Student: The target is an oxidoreductase from Hyphomicrobiales: MKKLDFSLFGRVALVTGASRGIGYHLALELAKRSAHIIALARTISGLTKLDKQIRKKGACATLIPIDLHHMENIDALAISISQHWKKLDIMIANAGILGTLSPIAHIENKVFEDVFQINLISQWRLMKAFEPLLRKSDAGRAIFLSSSVAHVARAFWGPYAASKAALEIISRCWAEELKQTPIKINCVDPGATRTAMRAQAMPGEDLETLPPPQEVAAKIAHLFSPDLKETGKLFNVRKNRFMDYHAPN

The starting nanobody, numbered sequentially, is: QVQLVESGGGLVQAGGSLRLSCAASGRTISDFSVGWFRQAPGKERESVAAIVRILNTTHYADSVKGRFTISRDNSKNTVYLQMNSLKPEDTAVYYCAADRFGLLNISGGEAYWGQGTQVTVSS

Predicted complex (target, then binder):
Amino acid sequence: MKKLDFSLFGRVALVTGASRGIGYHLALELAKRSAHIIALARTISGLTKLDKQIRKKGACATLIPIDLHHMENIDALAISISQHWKKLDIMIANAGILGTLSPIAHIENKVFEDVFQINLISQWRLMKAFEPLLRKSDAGRAIFLSSSVAHVARAFWGPYAASKAALEIISRCWAEELKQTPIKINCVDPGATRTAMRAQAMPGEDLETLPPPQEVAAKIAHLFSPDLKETGKLFNVRKNRFMDYHAPN
Amino acid sequence: QVQLVESGGGLVQAGGSLRLSCAASGRTISDFSVGWFRQAPGKERESVAAIVRILNTTHYADSVKGRFTISRDNSKNTVYLQMNSLKPEDTAVYYCAADRFGLLNISGGEAYWGQGTQVTVSS
């Protein structure tokens, strides 16, 4: 049997977008390490499938169907976590939507607003609601799923790319504010991954040429470690390393 | 500690209706997330409907949306499942559950379960 590199026994982890794709497999990586998983997703059926697999690994989950358009739900969740667990050790902000790929000038107002609401504003509300709980952990971790389009402009990807770029910079500001704490805050560029979102974005692409989300999640998992040193950085899954941010010159 | 007792199951023809009741004693049901689960022979237990207390929201499995309605009556300390347009695929033992935090966590220690009530839908 392979021995895992660290344990998360006694730690509580929150995962958004947990019912499919990378978030689902990140929840399983947490379960392998004995964390308690608070799994957020919109559908009961997706959460129930995840719960079955978490139980097979000998771990426990709390399953919460939630619509991140309703910000009051985030505040209520934070209160309940504080009352029940007294802390939060790991926050994985994986929920996101693609929106519509189209010329900037043709994007419908509602589409643009929805992308920013889910990919940015709800993520900021997670930071706001959960910072006090992360401060109660001896090794708090916040992980935000981003994209290469946050740094490399691509025609027709405007709202999604802008939302991820904004997410990256606000996460970096948060890391600077917390650098005197044990909390580590990093973004992840997972690369092109065999997911429903990738199929939506690139319908002609052969998905079998892409790494499965299990493989991507396994490479991200070291960011959960209580021994992690890196903060305010971008972990690039394809290159399997942390990247530094640089000002334009 | 809360105790849950289901009732209202039985045999019904396809297209018919049943209302399941889950009476709680020992604690006030409004302190909990509550839900209905079902288990058909040879199948895993699955969530059917839930009221999630911390969010004050209701949720349904896709297979029952539009046909089933979960509700509760706090004055009677009871949770209901109204099941309309029943199909043979709805045949199962139905369980009521209460969980202080998240009802979909069925791994055990903080969830309370009823004994189950059989629902059989004949074609």

Tutor: All structures and binding effects here are computed, not measured.

Student: The first step is Leu55Tyr/Asn105Ser, in the binder's CDR2 and CDR3. The start has no reliable pose, so neither old residue has known contacts. Is the variant predicted to be stronger or weaker?

Tutor: Stronger, and it becomes the reference, our best design so far. Tyr55 lies against the target's Ile64, Ile66, Asn73 and Ala76. Ser105 touches target Thr62 and hydrogen-bonds to the Leu63 backbone. Either replacement could be responsible.

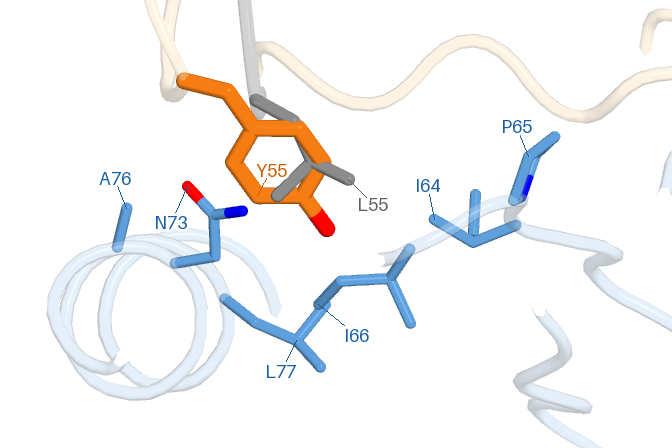
Leu55Tyr near target Ile64, Ile66, Asn73 and Ala76, with the old side chain gray, the new one orange and the target blue. Dashes in these pictures mark polar contacts in a single prediction; the discussion ignores those that don't recur across predictions.

Student: What does Ile54Trp/Ser105Gln do to predicted binding? Binder Ile54 rests on target Ala76, and Ser105 has that backbone bond.

Tutor: It weakens it greatly, leaving no credible pose. Both side chains grow, so crowding at either site is plausible.

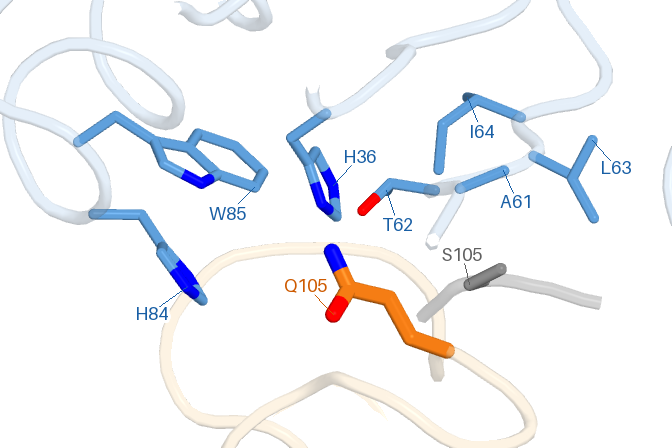
Ser105Gln laid onto the earlier pose, near target Ala61, Thr62 and Leu63.

Student: Tyr55Phe removes the hydroxyl from the ring beside target Ile64, Ile66, Asn73 and Ala76. Is it a stronger binder in the model?

Tutor: Yes, and it is the new reference. Phe55 keeps the first three contacts and reaches target Leu77 instead of Ala76. This largely hydrophobic patch probably prefers a ring without a polar tip.

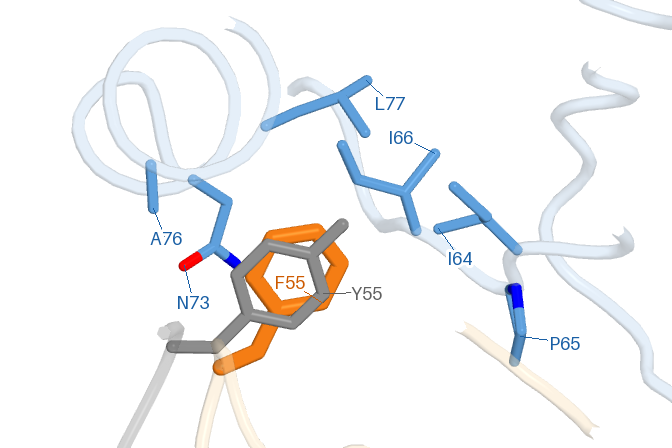
Tyr55Phe among target Ile64, Ile66, Asn73 and Leu77.

Student: Phe55Thr/Ser105Asn replaces that ring and the serine, now hydrogen-bonded to target Asp51. Should we expect stronger or weaker binding?

Tutor: Weaker. Thr55 retains only target Ile66 and Asn73, while Asn105 loses the bond and just grazes Cys60, Ala61 and Thr62. Both losses could matter.

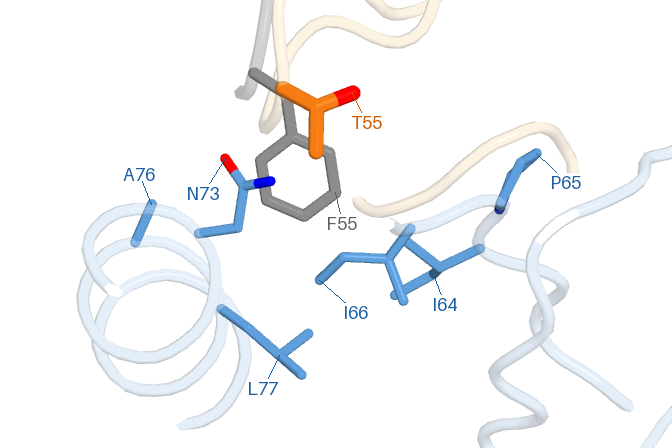
Phe55Thr near target Ile64, Ile66, Asn73 and Leu77.

Student: In CDR3, Leu104 brushes target Leu63, and the backbone of Ile106 bonds to target Asp51. How does Leu104His/Ile106Tyr affect the prediction?

Tutor: Binding weakens. His104 presses on target Leu63 and Tyr106 on Asp51 and Arg55, but the backbone bond disappears. The added packing may not compensate for it.

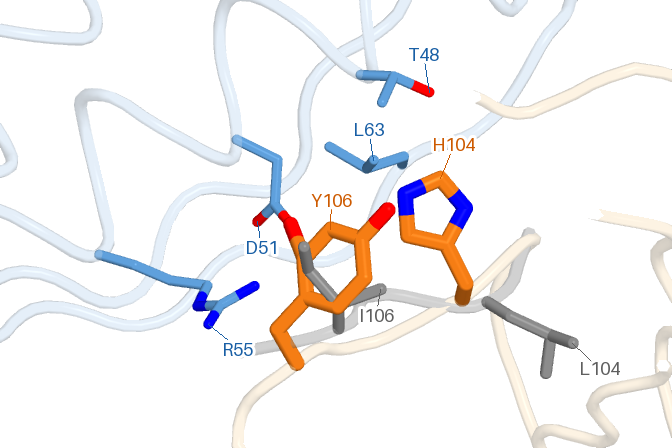
Leu104His/Ile106Tyr near target Asp51, Arg55 and Leu63.

Student: Is Phe55Val/Phe101Gly predicted to beat the reference? Phe55 covers the patch around target Ile64, and Phe101, in CDR3, meets target Ser80 and His84.

Tutor: No, it is far weaker, with no dependable pose. Removing both rings probably strips away too much hydrophobic contact, though their shares cannot be separated.

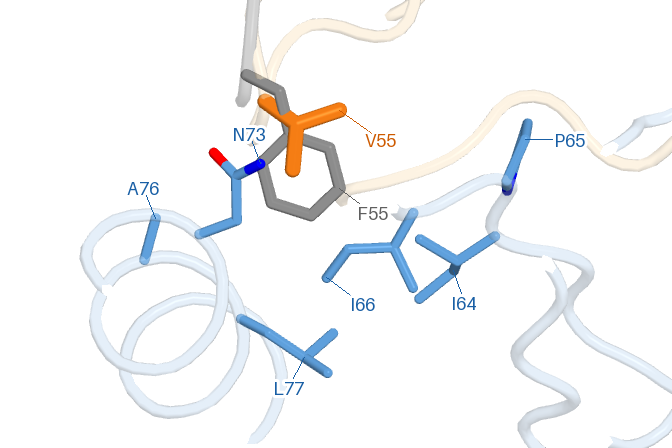
Phe55Val near target Ile64, Ile66, Asn73 and Leu77.

Student: Asp99Lys reverses a CDR3 charge that has no lasting target contact. Stronger or weaker, as modelled?

Tutor: Weaker. Lys99 skims target Ala61, and binder Phe101 gains contact with target Leu77. These contacts don't explain the decline.

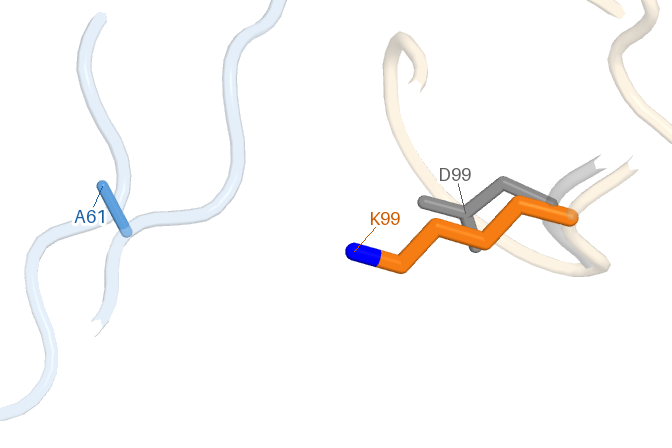
Asp99Lys beside target Ala61.

Student: What is Thr57Ser/Phe101Leu expected to do? Thr57, in CDR2, has no persistent contact, while Phe101 sits on target Ser80 and His84.

Tutor: Binding holds steady, so the reference stays. Ser57 is also uninvolved, and Leu101 meets target His84 and Trp85. Another sizeable hydrophobic side chain apparently can serve here.

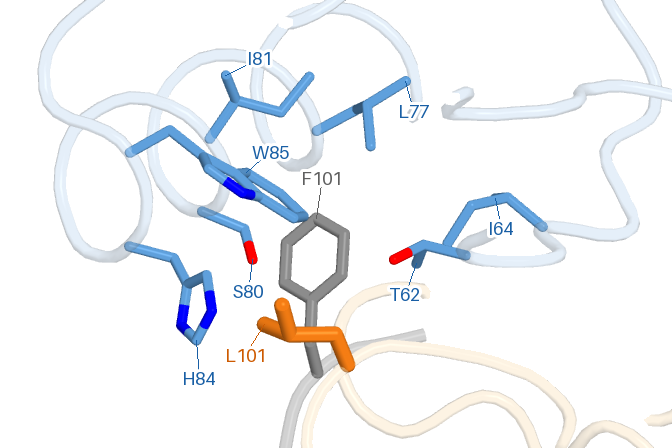
Phe101Leu near target Ser80, His84 and Trp85.

Student: Val52, in CDR2, lies against target Pro65, and Leu104 grazes target Leu63. Is Val52Asp/Leu104Pro computed to bind more strongly?

Tutor: Yes, far more strongly, and it becomes the reference. Asp52 and Pro104 only brush those same partners, but the binder's framework gains hydrogen bonds: the Arg45 backbone to target Lys52, and Ser47 to the backbones of target Ile44 and Ser45. Proline may stiffen CDR3 in a useful shape, but neither replacement can be credited alone.

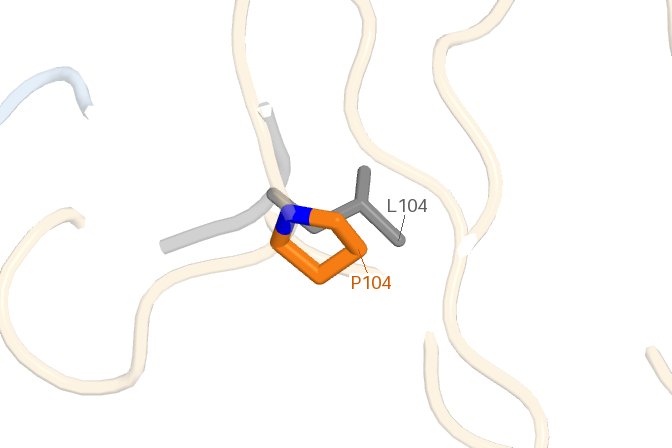
Leu104Pro, with no target residue close enough to draw.

Student: Next is Val34Met/Gly108Ser. Val34, in CDR1, has no steady contact, and Gly108, in CDR3, skims target Cys60 and Ala61. Does the prediction call it stronger or weaker?

Tutor: Weaker. Met34 stays uninvolved and Ser108 grazes only target Ala61. Binder Asp52 settles on target Pro65, but the framework loses its bonds to target Lys52 and Ile44, suggesting a shift in seating.

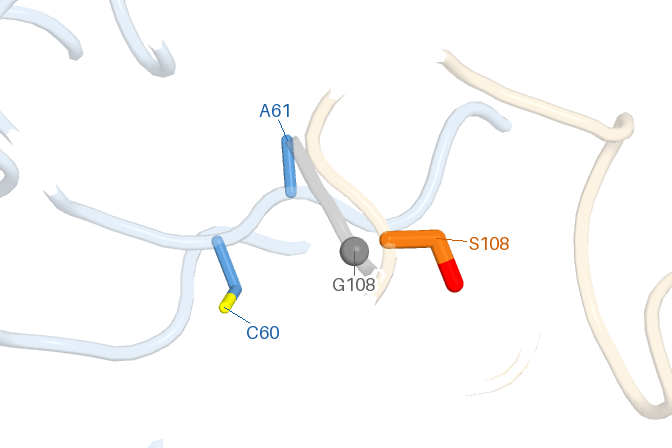
Gly108Ser beside target Cys60 and Ala61.

Student: Phe55 now touches target Ile64, Ile66, Asn73, Ala76 and Leu77. What does Phe55Leu, restoring the original residue, do in the model?

Tutor: It weakens binding. Leu55 keeps only target Ile66 and Asn73. Binder Ile54 also loses target Ala76, and Phe101 loses target Ile64, although Ser105 gains a bond to target Asp51. Hydrophobicity alone seems insufficient: the broad ring probably fills this patch and supports its neighbours.

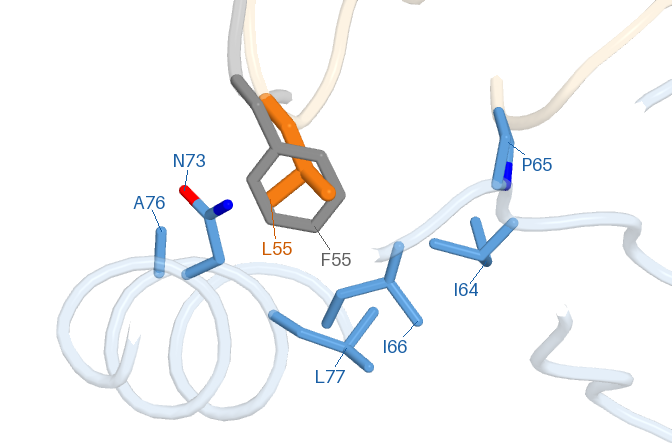
Phe55Leu among target Ile64, Ile66, Asn73, Ala76 and Leu77.

Student: Is Leu103Ile/Ser105Asp expected to be stronger? Leu103, in CDR3, nestles against target Ile44, Leu63 and Pro65, pairing backbones with Leu63. Ser105 touches that leucine and bonds to the target's Ala61 backbone.

Tutor: No, much weaker, and no convincing pose remains. Isoleucine's earlier branching might disturb the backbone pairing, or aspartate might be repelled by target Asp51.

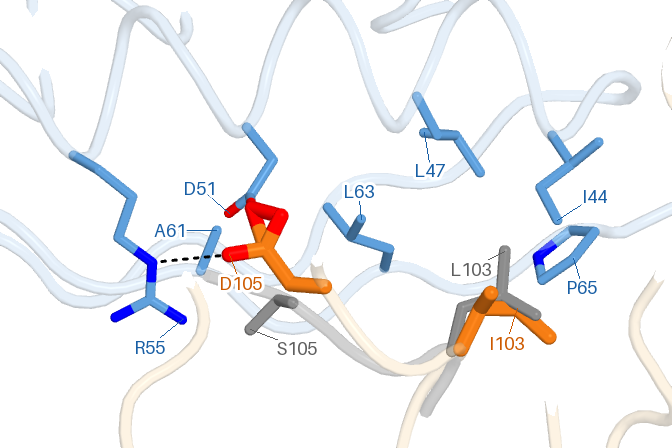
Leu103Ile/Ser105Asp near target Ile44, Asp51, Ala61, Leu63 and Pro65.

Student: Take Gly108Ser alone, where glycine skims target Cys60 and Ala61. Is it predicted stronger or weaker?

Tutor: Neither; it is equivalent, and the reference stays. Ser108 keeps both light contacts, and binder Ser105 gains a bond to target Asp51. There seems to be room for a small side chain.

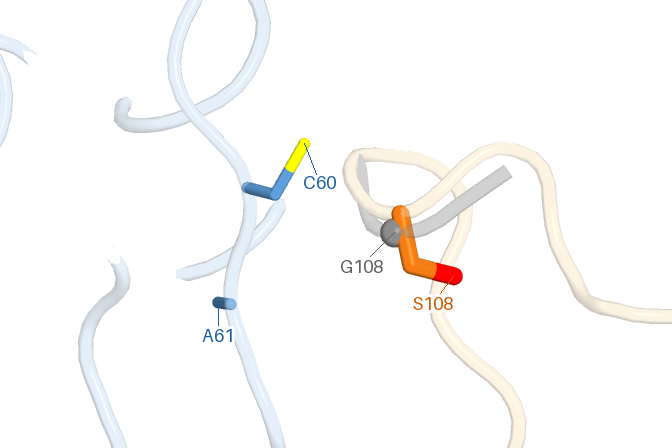
Gly108Ser near target Cys60 and Ala61.

Student: Ile106 leans on target Lys52 and Arg55, and its backbone bonds to Asp51. What is the computed effect of Ile106Pro?

Tutor: Nothing notable, so it isn't kept. Proline lacks a backbone NH and makes no lasting contact, and the framework bonds gained earlier vanish. However, binder Ser105 and Ser107 engage target Asp51, and Asp52 meets target Pro65, perhaps compensating. So the lost backbone bond need not explain the decline with Leu104His/Ile106Tyr.

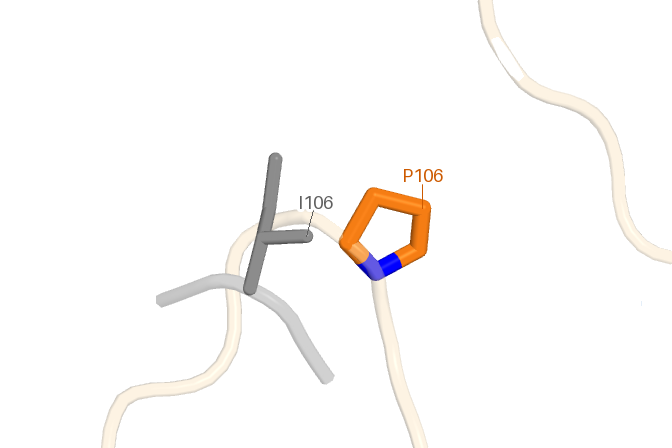
Ile106Pro, with the old binder laid onto the new pose and no target residue close enough to draw.

Student: Is Val34Met alone, replacing a valine without steady contacts, stronger in the model?

Tutor: No, equivalent, and the reference stands. Met34 has no steady contacts either, though binder Ser47 loses its bond to target Ser45. Val34Met and Gly108Ser thus look harmless separately but unfavorable together, for reasons the contacts leave unclear.

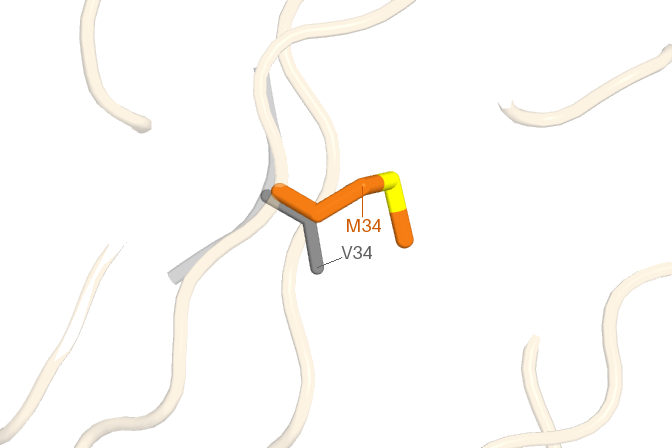
Val34Met, with no target residue near enough to draw.

Student: Ser105Glu replaces the serine that touches target Leu63 and bonds to the Ala61 backbone. Is predicted binding stronger or weaker?

Tutor: Far weaker, with no trustworthy pose. Glutamate is probably too long for this spot, and its charge may repel target Asp51. Asparagine, glutamine and aspartate here also accompanied declines, though always alongside another replacement.

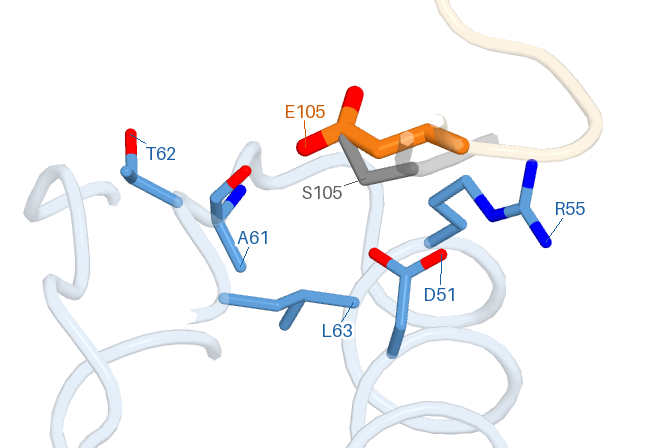
Ser105Glu near target Asp51, Arg55, Ala61 and Leu63.

Student: Which design is best overall?

Tutor: The one carrying Val52Asp/Leu55Phe/Leu104Pro/Asn105Ser, which has a confident modelled interface and is predicted to bind far better than the start: QVQLVESGGGLVQAGGSLRLSCAASGRTISDFSVGWFRQAPGKERESVAAIDRIFNTTHYADSVKGRFTISRDNSKNTVYLQMNSLKPEDTAVYYCAADRFGLPSISGGEAYWGQGTQVTVSS

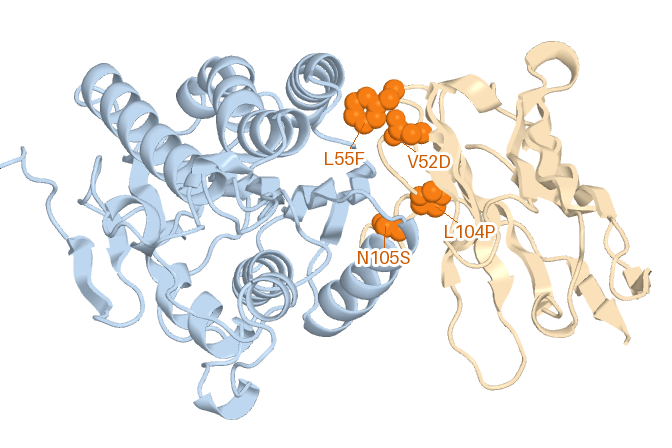
The final complex, with the target pale blue, the binder pale orange and side chains that differ from the start as orange spheres.

Student: What does this target want from a binder?

Tutor: The predictions favor hydrophobic packing bordered by hydrogen bonds. Binder position 55 does best with phenylalanine, covering target Ile64, Ile66 and Leu77, with binder Ile54 alongside. Position 101 suits a sizeable hydrophobic residue against target His84 and Trp85. Leu103 pairs backbones with target Leu63, and 105 favors a small, neutral serine beside that strand.

Binder Ser107 bonds to target Asp51, while framework Glu44, Arg45 and Ser47 engage target Lys52 and the region around Ile44, though none was varied. Asp52 and Pro104 are favored as a pair.

The predictions discourage smaller non-aromatic residues at 55, larger or acidic ones at 105, lysine at 99, and assuming that individually harmless replacements stay harmless together.